The target is an HTH luxR-type domain-containing protein from Alphaproteobacteria.

Target sequence: MTGDDPLAVDADEEARLRELMRLLRKADAAAGAEEELIGEFRIPRSRIPERHIEGIRTLTKTEAAVLRFLGWGRANADIATLLVISENTVRVHLNNMCRKLELDGVRELNALAGLFFHPLT

Starting minibinder: SERRRLRQVRSILRQVAKNLRSISPEEFLYAFSSLARLAGSTGLSSESAERIRAAADRAFDETLRLTASGASRDVLERVTRRSVRELQSILDAA

The predicted pose of the binder on its target:
């Protein structure tokens, strides 16, 4: 039921968006759901454009860990603390990943990380 | 089966079209990458499948650039609407 109540409108939109996500997950299963490994995480290959597959396979373990925390919404300072490295070293890893994935900058990397690691996108 | 995957492609595109105002950038990216991956498994001709894959890849890249540049919601919706219409047109002609 939709109306002028913002919460009621959000509920209907949430139901439709859950249906889209359900269709995407079912499509992954039907397509013979291959996965890529990013660090310790298996990511459905359908989330990863073909042009990025090779670059993802070249990520180091530390780069993958940085990418995972970035996808979970952590700021660089938080990532540095969590990994016990300097914030400058985090930035170096971010830049290396942008080069490997042929991205224009860290903002694109952040969007990709959100796609790869967010459980509900 | 190829018939099932073609139905899935059509269903995904329909849901994206119906929900353009609500879909997050990450959900657009997921939808477009999924469409690109499914294109080769639909049973359509190689030419049609490649057109769908290429259009979905372009839509993915456009959405990524807009998200990274901080584009307004209105701009994101206009660009993704065009991408959806292009994909629908390819499917209708296939």
């Amino acid at each position: 039921m939709t109306g002028d109540d913002p919460l009621a409108v959000d509920a209907d939109e949430e139901a439709r968006l859950r249906e889209l996500m359900r269709l995407l997950r079912k499509a992954d299963a039907a397509a013979g759901a291959e996965e890529e490994l990013i660090g310790e995480f298996r990511i459905p290959r359908s989330r990863i454009p073909e042009r990025h597959i090779e670059g993802i396979r070249t990520l180091t373990k530390t780069e993958a860990a940085v990418l995972r925390f970035l996808g979970w919404g952590r700021a660089n300072a938080d990532i540095a603390t969590l990994l016990v490295i300097s914030e400058n070293t985090v930035r170096v890893h971010l830049n290396n990943m942008c080069r490997k994935l042929e991205l224009d900058g860290v903002r694109e990397l952040n969007a990709l990380a959100g796609l790869f690691f967010h459980p509900l996108t | 089966s190829e018939r099932r995957r073609l139905r899935q492609v059509r269903s995904i595109l329909r849901q994206v079209a119906k929900n353009l105002r609500s879909i997050s950038p990450e959900e657009f990216l997921y939808a477009f990458s999924s469409l690109a991956r499914l294109a080769g498994s639909t049973g359509l001709s190689s030419e049609s499948a490649e057109r769908i894959r290429a259009a979905a890849d372009r839509a993915f890249d456009e959405t990524l650039r807009l998200t990274a540049s901080g584009a307004s919601r209105d701009v994101l919706e206009r660009v993704t609407r065009r991408s959806v219409r292009e994909l629908q047109s390819i499917l209708d002609a296939a």

All structures and outcomes here were predicted by a model, and none was tested experimentally.

## Variant 1

The binder's first helix received S to N at position 11 and Q to I at position 15. S11 had touched target L23, and Q15 target E19, L20 and L23. The variant ranked lower than the starting design, which remained the incumbent. It could not be placed reliably on the target, and neither substitution could be singled out.

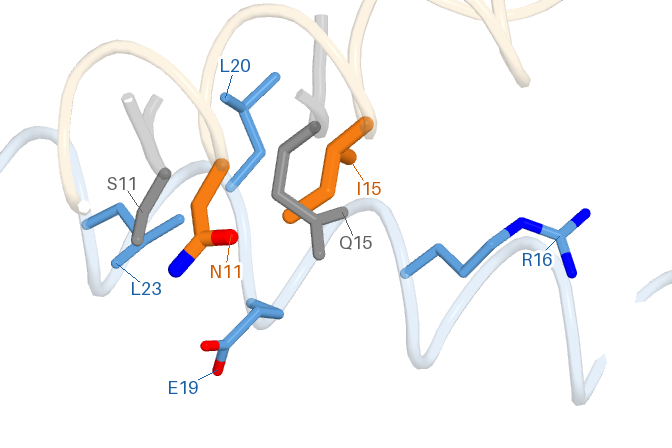
Q to I at position 15 and S to N at position 11 near target E19, L20 and L23, with old side chains gray, new ones orange and target residues blue. Only one of the repeated predictions is pictured each time, with dashes for its possible hydrogen bonds; a bond that most other predictions lack is treated as absent in the text.

## Variant 2

S to N at position 22 came with G to Q at position 70, both in loops. S22 had hydrogen-bonded to target E13 and touched L17, while G70 had no lasting contact. The ranking was essentially unchanged, so the incumbent stayed. N22 kept the hydrogen bond, suggesting that either polar side chain could serve. Q70 grazed target R107, and binder A68 lost its backbone hydrogen bond to that residue.

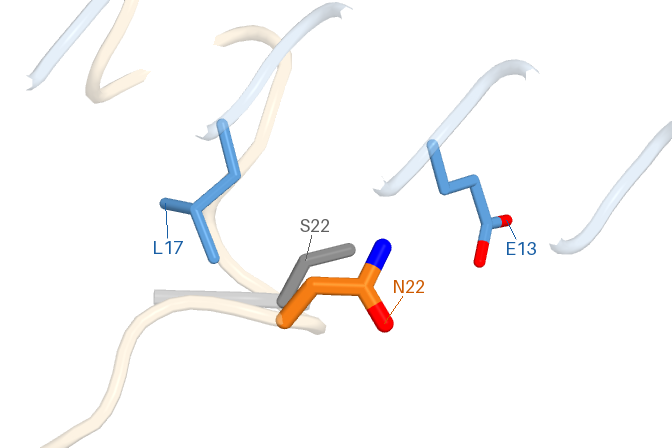
S to N at position 22, beside target E13 and L17.

## Variant 3

The substitutions were N to K at position 19, L to F at position 29 and A to V at position 68. N19 had hydrogen-bonded to target R16, L29 had brushed target A111 and L115, and A68 had rested against target R107 and E108. This variant ranked far lower, with no dependable binding geometry. Lysine may have been repelled by R16, or either larger hydrophobic residue may have crowded the interface.

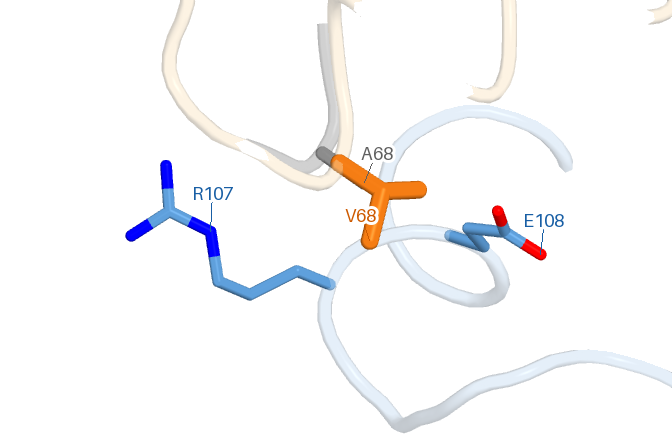
A to V at position 68, overlaid on the earlier pose near target R107 and E108.

## Variant 4

Y to L at position 30 accompanied A to G at position 36 and A to S at position 93. Y30, in the second helix, had touched target M21, L24, R47 and L115 and hydrogen-bonded to D28; the alanines had no regular partners. The variant ranked about level with the incumbent and was not kept. L30 gave up M21 and D28 but reached target L120, so the tyrosine's hydrogen bond appeared dispensable.

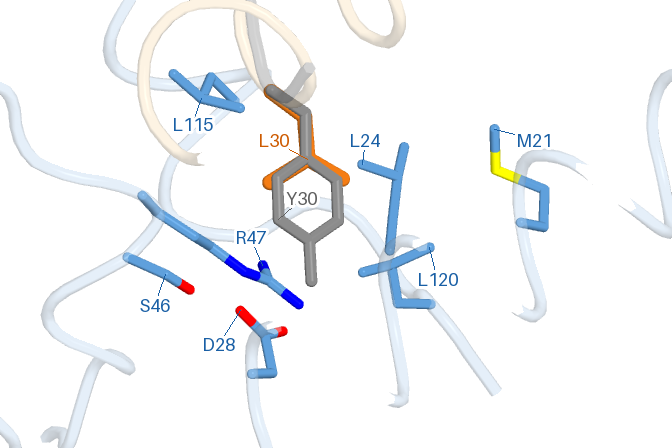
Y to L at position 30, among target M21, L24, D28, R47, L115 and L120.

## Variant 5

This variant combined N to G at position 19 with S to D at position 33. N19 had engaged target R16, while S33 had hydrogen-bonded to the backbone of target S46 and touched R47. Predicted binding was far weaker, and the placement was uncertain. Aspartate may have suited that backbone less well than a hydroxyl, though it was not tested alone.

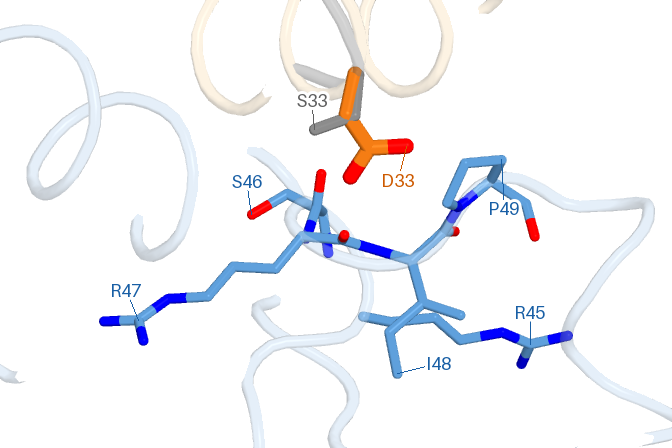
S to D at position 33, overlaid on the earlier pose beside target S46 and R47.

## Variant 6

The binder took Q to E at position 8, E to T at position 27, Y to M at position 30 and L to F at position 64. Q8 had skimmed target K26, A27 and A30, E27 had touched target M21, Y30 had lain by target L24 and R47, and L64 had met target E108 and L112. The result ranked lower. Without a trustworthy model of the complex, the cause remained open.

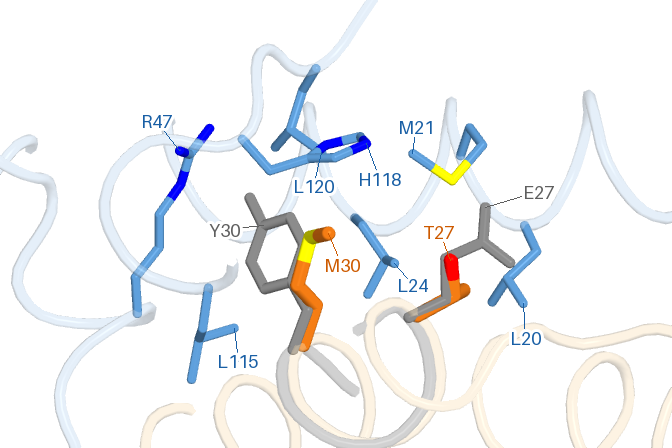
Y to M at position 30 and E to T at position 27, near target M21, L24 and R47.

## Variant 7

The third helix received F to Q at position 60 and A to K at position 68. F60 had nestled against target P49, L112 and L115, and A68 against target R107 and E108. The variant was predicted to bind far more weakly and found no convincing position. Glutamine probably covered the hydrophobic patch poorly, and lysine may have been unwelcome beside R107.

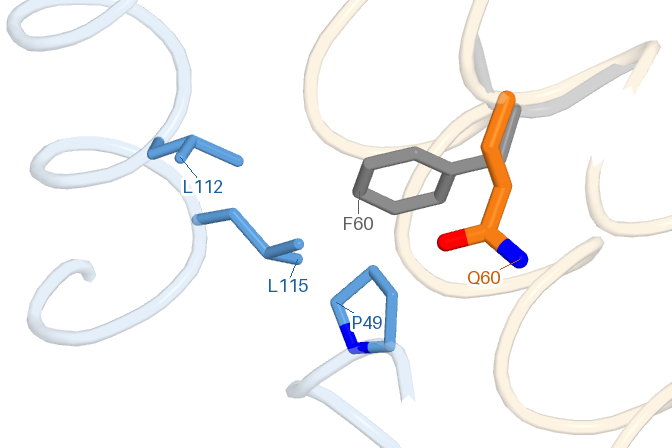
F to Q at position 60, overlaid on the earlier pose by target P49, L112 and L115.

## Variant 8

I to F at position 12 was paired with S to P at position 24. I12 had leaned on target L24, whereas the loop residue S24 had no consistent contact. The pair ranked far lower, leaving the binding mode unresolved. The ring may have been too bulky, or proline may have distorted the approach to the second helix.

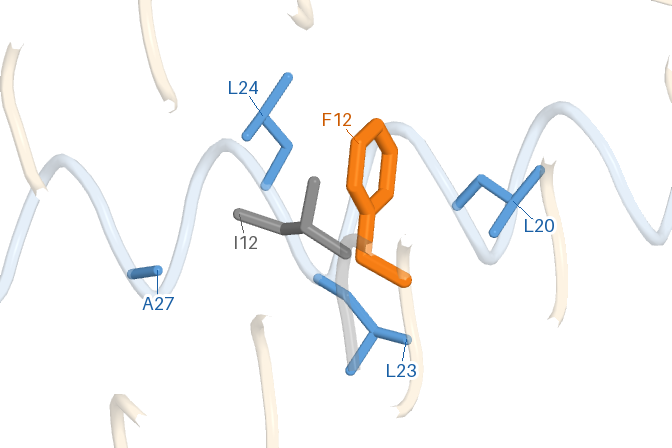
I to F at position 12, facing target L20, L23, L24 and A27.

## Variant 9

The second helix took E to M at position 27 and Y to L at position 30. Both old residues had touched target M21, and Y30 also target L24, D28, R47 and L115. The variant ranked higher and became the incumbent. M27 spread across target L20, M21 and L24, while L30 sat as in variant 4. Since leucine had brought no evident gain there, the likelier cause was methionine replacing a charge against a hydrophobic surface.

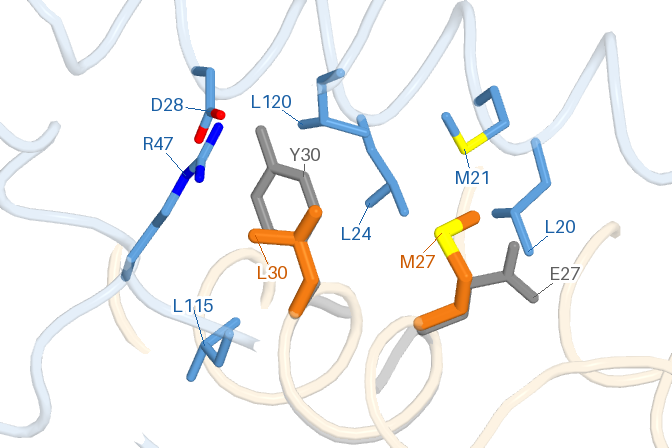
Y to L at position 30 and E to M at position 27, with target L20, M21, L24 and L115.

## Variant 10

The substitutions were Q to I at position 15, A to V at position 31 and A to Y at position 56. Q15 had contacted target E19, L20 and L23, A31 had only grazed target L24, and A56 had no stable partner. Tighter binding was predicted, and all three were carried forward.

The binder shifted on the target. V31 settled against target L24, and Y56 lay along target R47 and hydrogen-bonded to its backbone, while I15 only brushed target L20. The larger side chains at 31 and 56 plausibly filled unused space. I15 had also appeared in variant 1, so its own contribution was unclear.

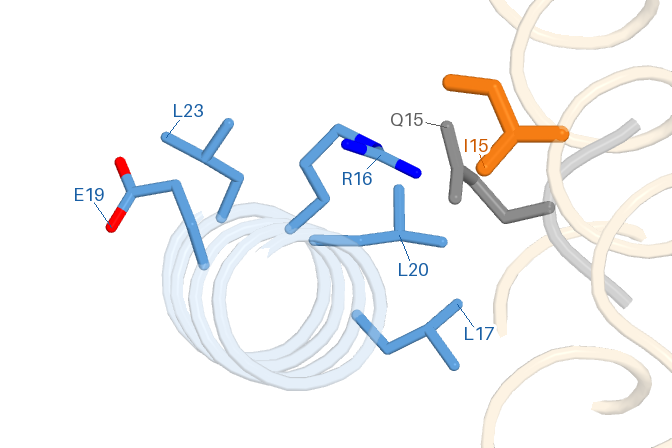
Q to I at position 15, near target E19, L20 and L23.

## Variant 11

R to N at position 37 came with L to I at position 64. R37 had formed a salt bridge with target D28 and touched A33 and S46; L64 had contacted target E108, A111, L112 and L115. This variant ranked far higher and replaced the incumbent. N37 retained only target A33, and I64 target A111 and L112. The reduced contacts did not explain the gain, although more compact side chains may have let the helices seat better.

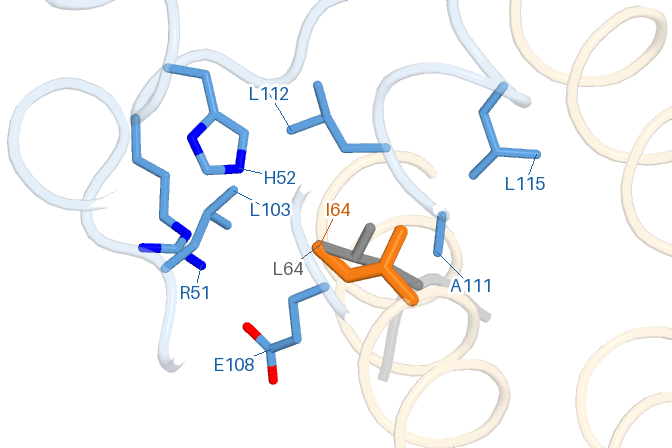
L to I at position 64, near target E108, A111, L112 and L115.

## Variant 12

Two charges were reversed, with R to E at position 3 and E to R at position 50. Neither old residue had engaged the target consistently. The ranking hardly moved, and the incumbent was retained. The new residues also stayed clear of the target, which probably explained the indifference.

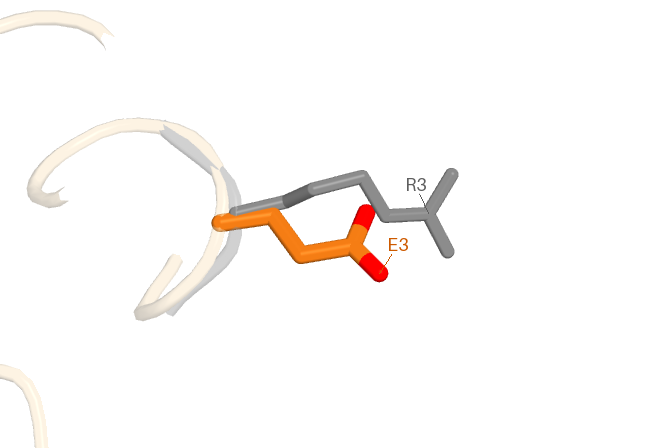
R to E at position 3, with no target residue close enough to draw.

## Variant 13

The binder received L to V at position 30, L to R at position 38, F to W at position 60 and I to L at position 64. L30 had touched target R47, H118 and L120, and L38 target A27. F60 had covered target P49, L112, L115 and F116, with I64 alongside on A111 and L112. The variant ranked far lower and had no reliable placement. Several hydrophobic contacts were altered together; a charge at 38 and an oversized ring at 60 were both plausible causes.

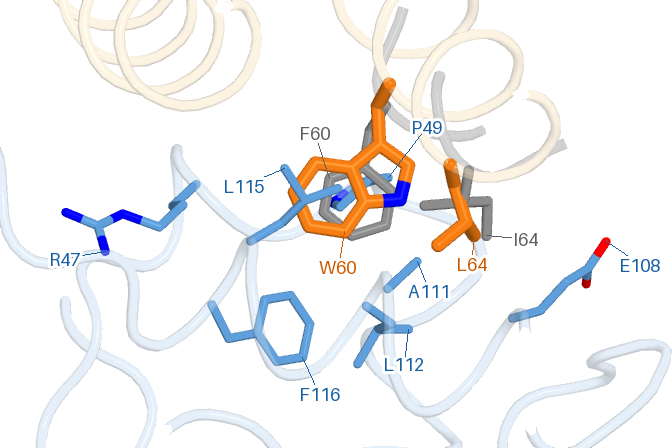
F to W at position 60 and I to L at position 64, by target P49, A111, L112, L115 and F116.

## Variant 14

F to L at position 32 was combined with R to P at position 73, in the fourth helix. Neither original residue had a lasting target contact. Predicted binding was far weaker. The replacements stayed off the target too, yet binder E26, S34 and D61 lost contacts with target H118, L24 and H52, respectively. The effect was presumably indirect, perhaps through the binder's own fold.

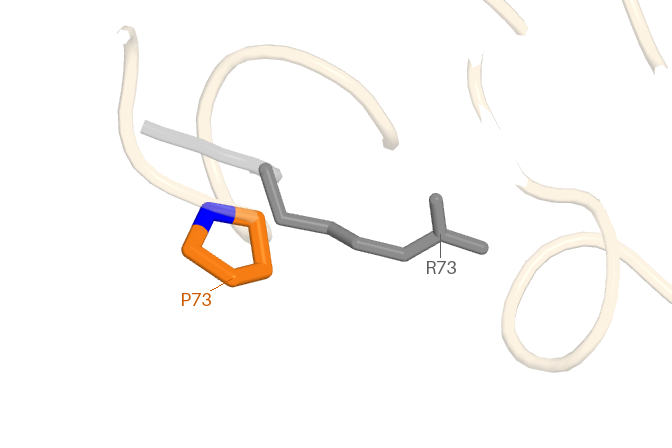
R to P at position 73, with no target residue within drawing range.

## Variant 15

The substitutions were R to E at position 4, N to G at position 19, I to L at position 23 and R to D at position 78. In the first loop, N19 had hydrogen-bonded to target R16 and I23 had touched target L17; both arginines lay away from the interface. The variant ranked higher and became the incumbent.

G19 skimmed target E13 and R16, and binder L23 met target L20. Binder L20 now reached target E13 and R16, and binder R21 formed a salt bridge with target D10. Glycine may have allowed the loop to rearrange, though it had not rescued variant 5. The distant acidic substitutions could also have contributed.

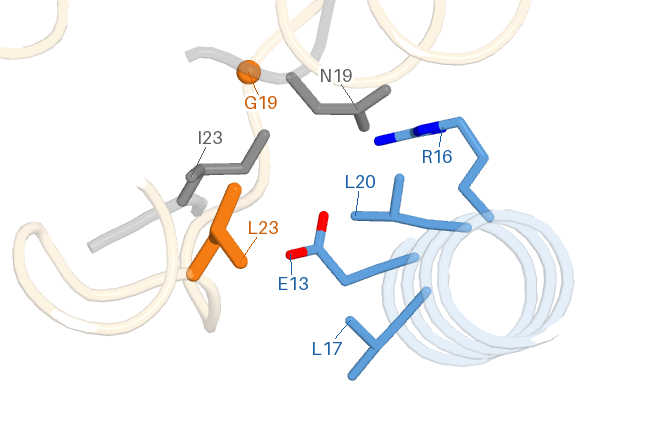
I to L at position 23 and N to G at position 19, near target E13, R16, L17 and L20.

## Variant 16

K to E at position 18 accompanied F to Y at position 60. K18 had lightly touched target R16, and F60 had occupied the target patch of P49, L112, L115 and F116. The variant ranked far lower, and its position on the target was doubtful. Burying a hydroxyl may have been costly. Every replacement of F60 had fared badly, although always alongside other substitutions.

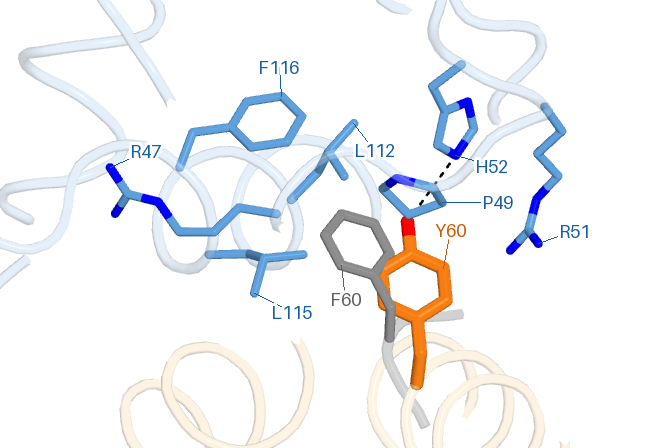
F to Y at position 60, among target P49, L112, L115 and F116.

## Variant 17

G to A at position 19 was paired with Y to F at position 56. G19 had lain close to target E13 and R16, and Y56 had hydrogen-bonded to the backbone of target R47. The variant was predicted to bind far more weakly, with no well-defined complex. Phenylalanine could not make that hydrogen bond, and alanine may have strained the rearranged loop; either could have been responsible.

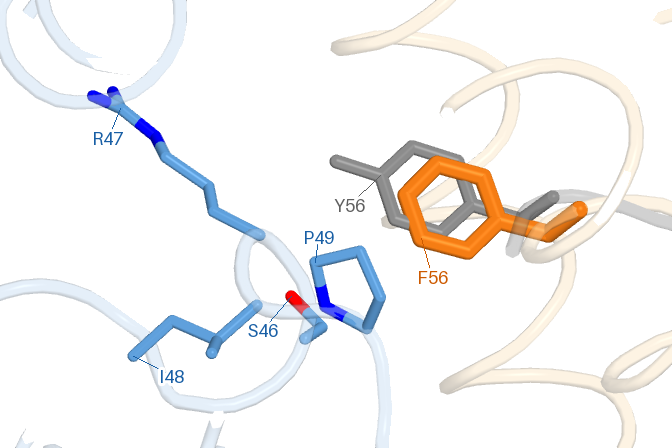
Y to F at position 56, beside target S46, R47, I48 and P49.

## What the predictions favored

Variant 15 was the best design overall, ranking far higher than the start and carrying the substitutions of variants 9, 10, 11 and 15.

Final sequence: SERERLRQVRSILRIVAKGLRSLSPEMFLLVFSSLANLAGSTGLSSESAERIRAAYDRAFDETIRLTASGASRDVLEDVTRRSVRELQSILDAA

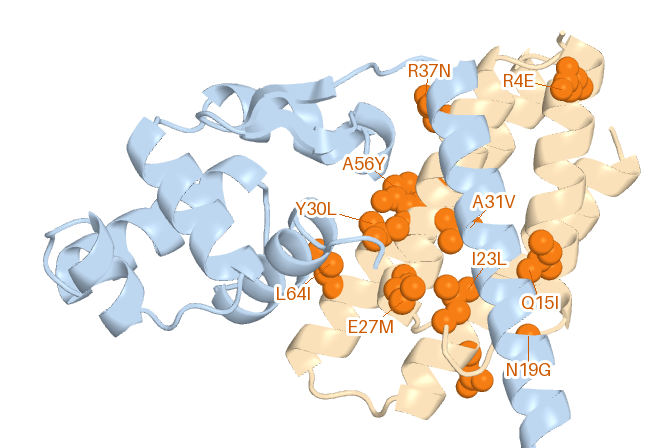
The final complex, with the target pale blue, the binder pale orange and side chains that differ from the start as orange spheres.

The predictions favored hydrophobic cover for two target surfaces. Binder I12, I15, V16, L23 and V31 covered the stretch around target L20, L23 and L24, where methionine was also favored over glutamate at binder position 27, although its contact with M21 later faded. Binder F60 and I64 covered target P49, A111, L112, L115 and F116, with binder L30 nearby on target R47, H118 and L120.

Around these surfaces, the favored design placed polar groups against specific partners. Binder S33, R53 and Y56 hydrogen-bonded at target S46 and R47, binder S22 met target E13, and binder R21 and D61 paired with target D10 and R51. It also had asparagine at 37 and glycine in the loop at 19.

Substitutions to treat cautiously were any replacement of F60, extra bulk at 12 or 68, charge at 33 or 38, loss of the Y56 hydroxyl, and new prolines. Each appeared only in combination, so these were leads rather than isolated effects.